# Fitting a nanobody to a bacterial nucleotidyltransferase domain

A phenylalanine juts from a helix on the target, a bacterial nucleotidyltransferase domain-containing protein, beside a strand and loops dotted with aspartates. All structures and binding effects here are a prediction model's presumably reasonable guesses, not measurements.

Target: MRPYIEAYRRRIRGARVSRRQRAELARELALGCAQKLADEFGATRVYLCGSLAEGRFRLTSDIDLAVEGLAPEKFFKASAAIARFARDFDVDLIPFETYKYQAEILEKGQILYECNREQSVAPAQCCPKKRAGEVE

Starting nanobody: QVQLQESGGGLVQAGGSLRLSCAASGTDFGSRPMGWYRQAPGKQREWVAGILPFGYADYADFVKGRFTISRDNAKNTVFLQMNSLKPEDTAVYYCNRAKSRYPGRSDPWGKGTQVTVSS

Computed backbone of the complex, before any changes:
Amino acid sequence: MRPYIEAYRRRIRGARVSRRQRAELARELALGCAQKLADEFGATRVYLCGSLAEGRFRLTSDIDLAVEGLAPEKFFKASAAIARFARDFDVDLIPFETYKYQAEILEKGQILYECNREQSVAPAQCCPKKRAGEVE
Amino acid sequence: QVQLQESGGGLVQAGGSLRLSCAASGTDFGSRPMGWYRQAPGKQREWVAGILPFGYADYADFVKGRFTISRDNAKNTVFLQMNSLKPEDTAVYYCNRAKSRYPGRSDPWGKGTQVTVSS
């Protein structure tokens, strides 16, 4: 029992040091997830939220994302795709439009991707792409 | 503390129907995607269906046209209407949050509800 407890305590101390490294990886992967949601699934805005956005990320923390403009029929495919991309973590994807705590995300979160910038001269790169045949 | 209570399982003949219920407490499920999952003996737990907060539903190919997922957000309850049941549908059925179709690795599971379909 006691030798086991001492080994456990050493792992906890090492975990403190690696939290920053894991949080840095999580931020890089969150940016990639946001880009994938935009490019492959047509999302128009992606937020980072939760412990990563608030600077309290732990070794077991999720990557928490909220997404706008994601077509409902694409949601479960999109969430599966970003989970595979960021497989080092559990990725939690929330539809922003129906989320009860939107105000908290707007206050404490971070925008990772946003279409609709007025200064963009390449609309297809900023907004969900449309097939050429969809234009009326 | 999240708690999940599945119910409505039982023994039914092939071609029959069952309606599963899942009551959740300790969290607000009304803002979250939810899912049903099943585990047959000797197999891994698999996603059956998912539902978004406003009711858009998606299904695994093996249950399309036979199962319908629904939710009552005011009561934090998720349902699975199971029609045209086959012996292959025999499994323990679970509900949970759908973070990426599946709940997180450390998210709790309920006890599940047994569905047994006899030929």

That phenylalanine is target Phe76, initially surrounded by binder Pro33, Trp47, Leu52 and Asp58. Numbering is sequential along each chain, with no antibody scheme. Every replacement is in the binder, and each variant is compared with its parent, the best design so far.

## The helix face and the acidic strand

In P53I/A98V, the original proline grazes target Pro95 and Thr98, and the alanine grazes target Phe76. Consider this pair, which is predicted to worsen binding. Binder Ile53 meets target Thr98 and binder Val98 meets target Phe76, but binder Pro33 loses that ring. The added bulk may disturb the existing fit.

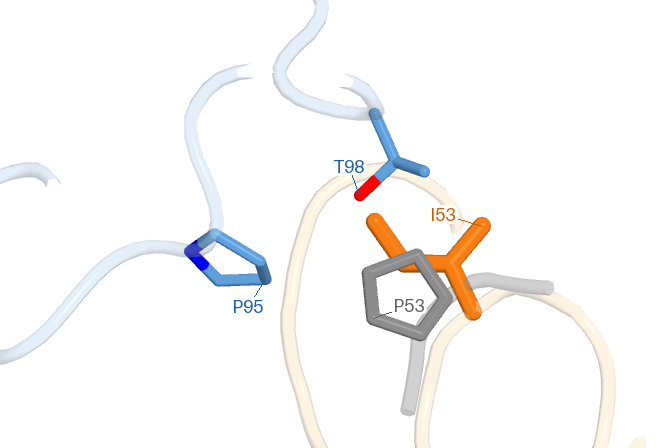
P53I beside target Pro95 and Thr98, with the old side chain gray, the new one orange and target residues blue. Only one of the repeated predictions is pictured each time, with dashes for its possible hydrogen bonds; only those that persist from model to model count as bonds in the text.

L52P/D58E/G104P/R105Q changes a leucine against target Pro72, Phe75 and Phe76, an aspartate against Phe76, and a glycine near target Asp90. The arginine forms a salt bridge with Asp90 and a hydrogen bond to target Arg87's backbone. The modelled complex is likely far looser than the parent's. No reliable pose emerges, so contacts cannot assign blame.

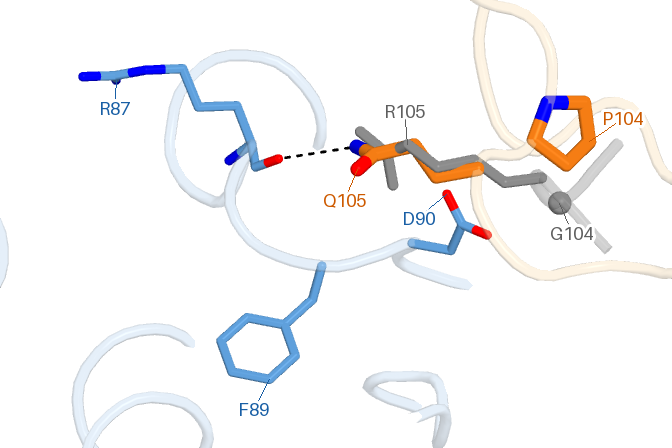
R105Q and G104P with target Arg87, Phe89 and Asp90.

K99N/G104N replaces that same glycine and a lysine that pairs with target Asp62, rests on target Asp92 and bonds backbone to backbone with target Leu93. Swapped into the parent, it sharply impairs predicted binding. Binder Asn99 and Arg97 engage target Asp92, and binder Asn104 touches target Asp90, apparently too little to repay the lost Asp62 and Leu93 interactions.

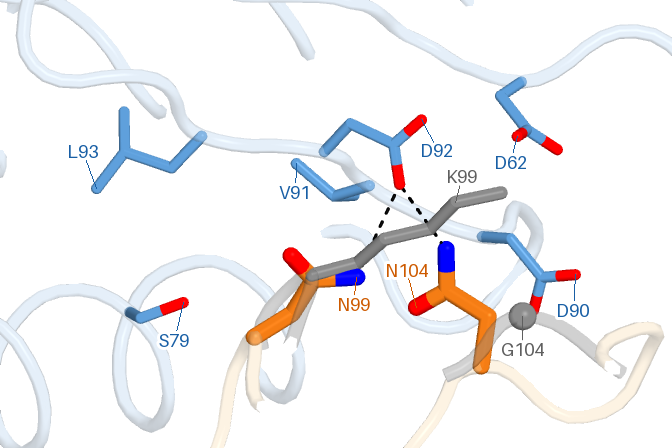
K99N and G104N with target Asp62, Asp90, Asp92 and Leu93.

R32I/I51F/K99F/R101M removes the binder's salt bridges from Arg32 to target Asp92 and from Lys99 to target Asp62, while binder Ile51 and Arg101 only skim the helix. This set tends to worsen computed binding. Binder Phe99 keeps the backbone bond and lies on target Asp92 and Ile94, and binder Met101 covers target Phe76 and Ala80. Hydrophobic contact seems a poor substitute for charge beside this acidic patch.

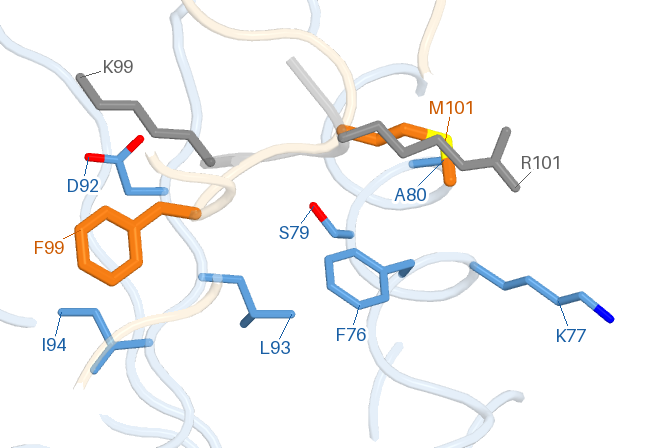
K99F and R101M with target Phe76, Ala80, Asp92 and Ile94.

## CDR2 and CDR3 along the helix

In Y56K/S106R, the tyrosine lies on target Pro72 and Glu73, and the serine hardly reaches target Asp90. The complex is predicted to be tighter, making this the parent. Binder Lys56 keeps only the Pro72 contact, while binder Arg106 bonds to target Thr60's backbone and pairs with target Asp62. That added reach plausibly helps, though neither replacement is tested alone.

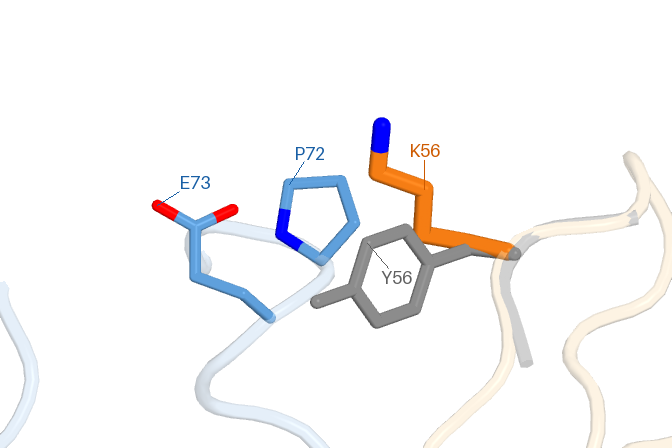
Y56K beside target Pro72 and Glu73.

A98D/K99N/R101Y alters the alanine near target Phe76, the lysine paired with target Asp62, and an arginine now resting on target Phe76 and Ala80. Introduced into the parent, it greatly impairs predicted binding. The binder cannot be placed with confidence, but losing a positive charge and adding a negative one near aspartates is a plausible cause.

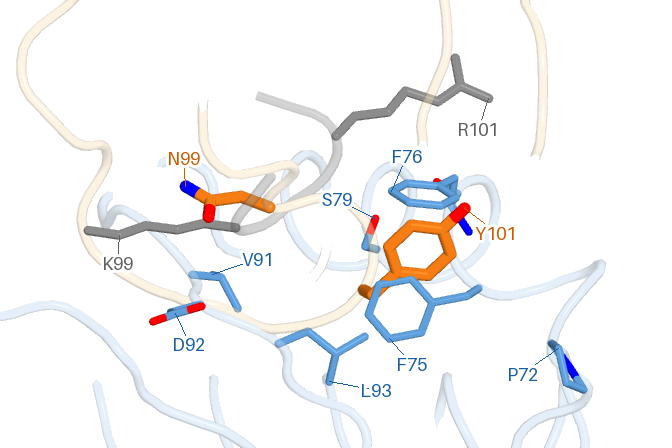
R101Y and K99N, laid onto the earlier design's pose, with target Phe76, Ser79 and Asp92.

K56Y/K99N/S100G changes residues touching target Pro72, Asp62 and Ser79, respectively. Consider this combination, which is expected to weaken binding greatly. Binder Tyr56 regains target Glu73, but binder Gly100 only skims the helix. Binder Asn99 bonds to target Asp92's backbone while losing target Asp62 and Leu93, again suggesting that the lysine matters.

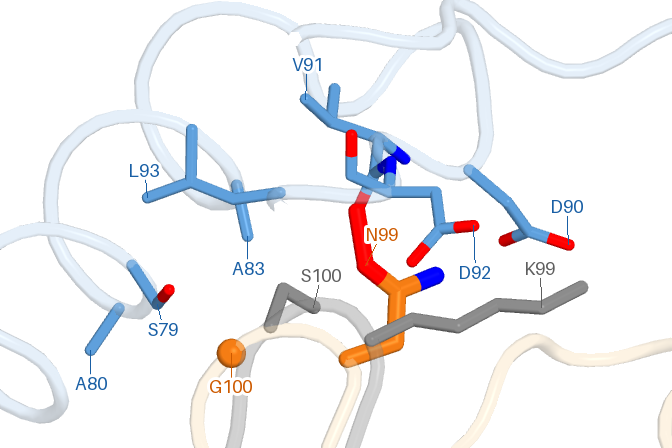
K99N and S100G with target Ser79, Asp92 and Leu93.

In F54N/S100G/R101Y, the phenylalanine touches target Pro72 and Thr98, the serine target Ser79, and the arginine target Phe76 and Ala80. The modelled complex is likely tighter, and all three replacements carry forward. Binder Gly100 bonds through its backbone to Ser79, and binder Tyr101 covers Phe76 and Ala80. A closer helix fit may outweigh fainter contact at binder Asn54 and the loss of two others: binder Trp47 with target Phe76, and binder Lys99 with target Leu93.

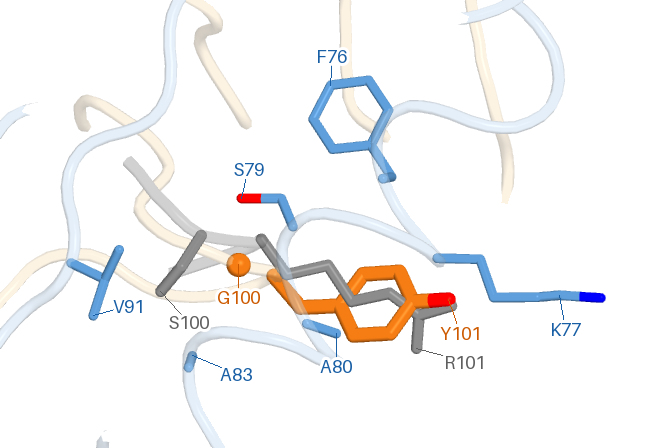
R101Y and S100G against target Phe76, Ser79 and Ala80.

## The charged loops and the strand

D28L/N54Y/R105S/R106N replaces an aspartate paired with target Lys100, an asparagine near target Thr98, and arginines on target Asp90 and Thr60. Swapped into the parent, it impairs predicted binding. Binder Tyr54 reaches Thr98 and binder Ser105 still hydrogen-bonds to Asp90, but the salt bridges to target Lys100 and Asp90 disappear, which probably contributes.

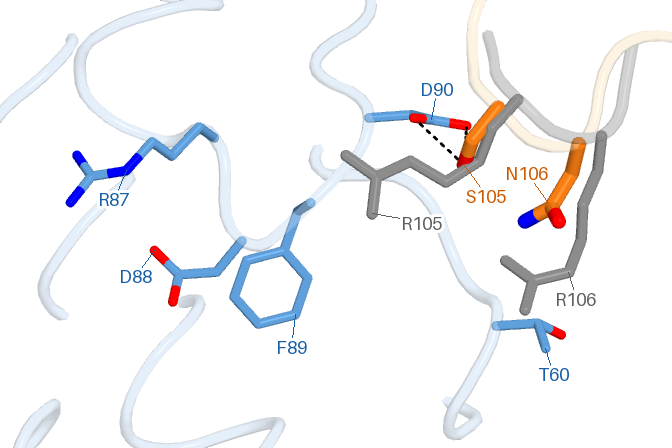
R105S and R106N with target Thr60, Arg87 and Asp90.

In D58E/K99N/G104Q, the aspartate touches target Phe76, the lysine contacts target Asp62, Val91 and Asp92, and the glycine grazes target Asp90. This trio tends to make computed binding much worse. Binder Glu58 stays on Phe76 and binder Gln104 adds hydrogen bonds to the strand, but binder Asn99 makes little contact. The lost salt bridge is the likely cost, perhaps compounded by binder Arg106 approaching the like-charged target Arg22.

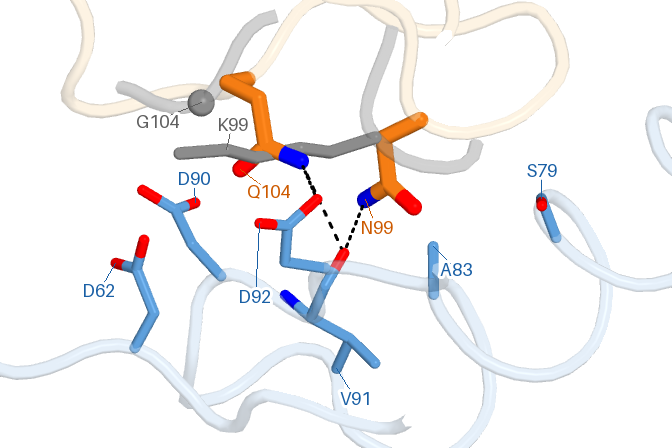
K99N and G104Q with target Asp62, Val91 and Asp92.

G30S/R32Y/K56Y/P103V changes an arginine paired with target Asp92, a lysine on target Pro72 and Glu73, and two residues without lasting target contact. The complex is expected to be tighter, and this variant becomes the parent. Binder Tyr32 lies on target Ile94, binder Tyr56 keeps the lysine's partners, and binder Trp47 and Tyr102 pick up target Phe76 and Ala80, respectively. An aromatic ring suits the nonpolar Ile94, though its contribution is not isolated.

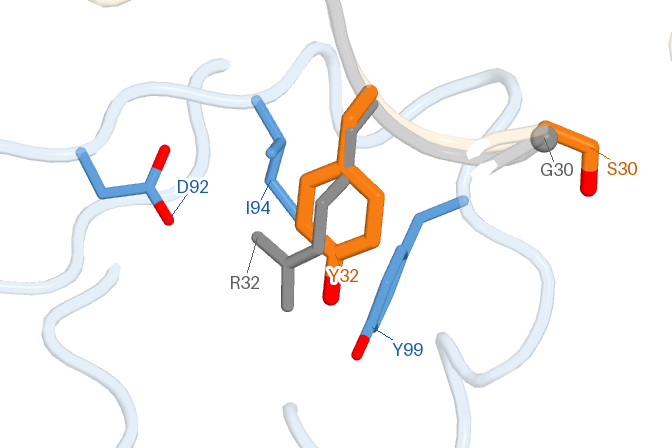
R32Y and G30S with target Asp92, Ile94 and Tyr99.

## The helix ends and the neighboring loop

In P53R/Y56V, the proline sits on target Pro95 and the tyrosine on target Pro72 and Glu73. Placed in the parent, the pair weakens predicted binding. Binder Arg53 shifts to target Thr98, binder Val56 loses Glu73, and binder Tyr102 leaves target Ala80 and Arg84. The fit seems to suffer at both ends of the helix.

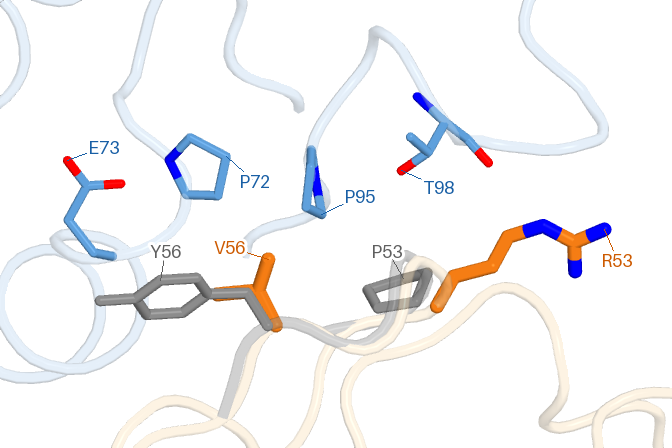
Y56V and P53R with target Pro72, Glu73, Pro95 and Thr98.

L52V/N54Y/R97E/Y102L alters the leucine on target Pro72, Phe75 and Phe76, the asparagine near target Thr98, an arginine paired with target Asp92, and a tyrosine on target Ala80, Ala83 and Arg84. Consider this set, which is predicted to worsen binding severely. Binder Tyr54 gains Thr98, but binder Val52 and Leu102 cover less helix. Binder Glu97 disengages, and binder Lys99 switches its salt bridge from target Asp62 to Asp92. Lost packing and charge reversal probably both hurt.

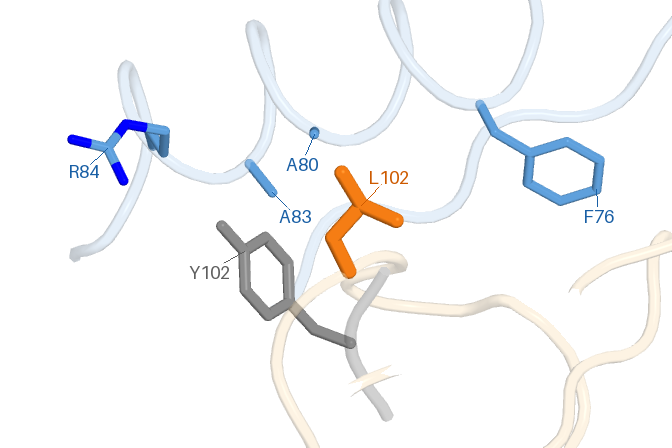
Y102L with target Phe76, Ala80, Ala83 and Arg84.

In S31N/N54L, the serine touches target Tyr99 and bonds to target Lys100's backbone, while the asparagine skims target Pro72 and Thr98. The modelled complex is likely about as tight as before, so the parent stays. Binder Asn31 keeps the serine's contacts and leans on Lys100, and binder Leu54 reaches Thr98. Binder Tyr102 loses its hydrogen bond to target Arg84, perhaps offsetting these gains.

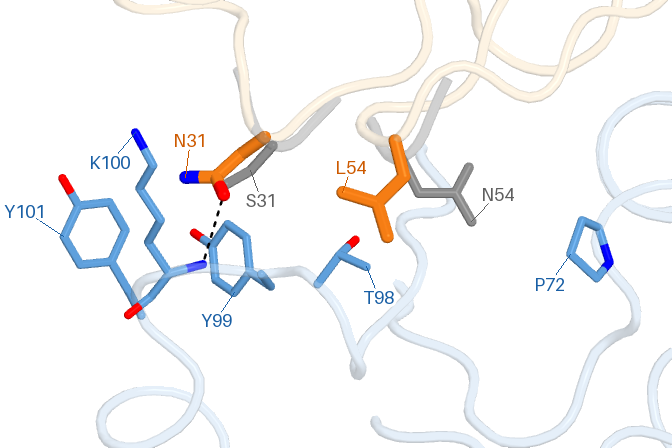
S31N and N54L with target Pro72, Thr98, Tyr99 and Lys100.

Y101R/Y102M/G104N replaces the tyrosines lining the target helix from Phe76 to Arg84, plus the glycine near target Asp90. Swapped into the parent, it greatly impairs predicted binding. Binder Arg101 and Met102 merely brush the helix, binder Asn104 finds no stable partner, and binder Arg105 loses some contact with Asp90. Lost aromatic packing is a likely cause, and binder Asp107 also drifts toward the like-charged target Asp62.

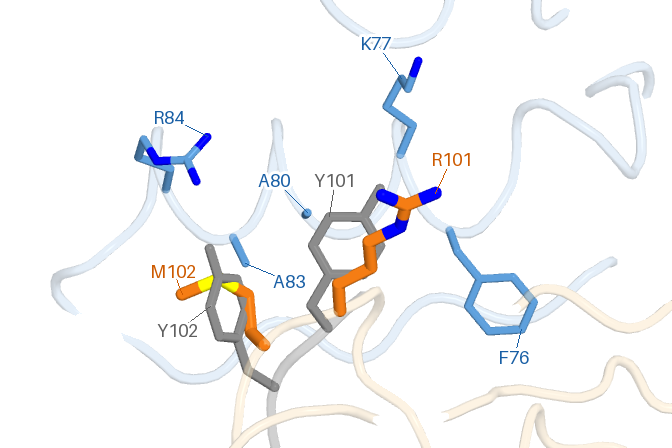
Y102M and Y101R with target Phe76, Ala80, Ala83 and Arg84.

## The whole interface

The best design carries G30S/R32Y/F54N/S100G/R101Y/P103V/S106R, with binder position 56 back at tyrosine. It is predicted to bind far better than the start, with a confidently modelled interface.

Final nanobody: QVQLQESGGGLVQAGGSLRLSCAASGTDFSSYPMGWYRQAPGKQREWVAGILPNGYADYADFVKGRFTISRDNAKNTVFLQMNSLKPEDTAVYYCNRAKGYYVGRRDPWGKGTQVTVSS

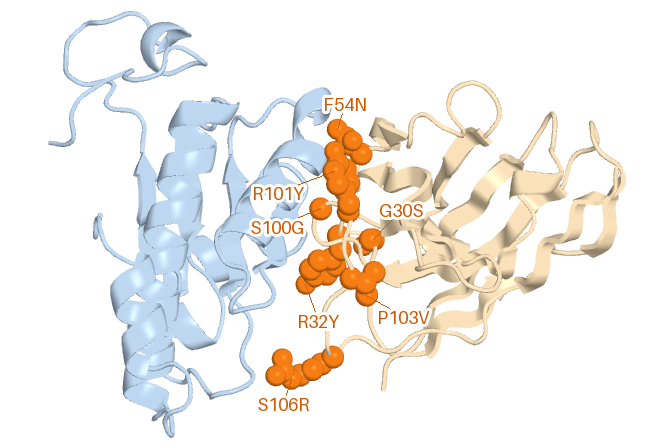
The final complex, with the target pale blue, the binder pale orange and side chains that differ from the start as orange spheres.

The predictions favor nonpolar and aromatic cover for the target helix: binder Pro33, Trp47, Leu52 and Tyr101 around target Phe76, with binder Tyr56 and Tyr102 at either end. They also favor positive side chains facing the aspartates, with binder Lys99, Arg97 and Arg105 meeting target Asp62, Asp92 and Asp90, respectively. The best design adds binder Tyr32 on target Ile94 and binder Arg106 on target Thr60, and keeps binder Asp28 paired with target Lys100.

Binder positions 31 and 54 look more tolerant. The predictions argue against shrinking the helix-facing tyrosines, putting acidic residues at the base of CDR3, or giving up binder Lys99. Every variant containing K99N is computed to bind far worse, although that replacement never appears alone.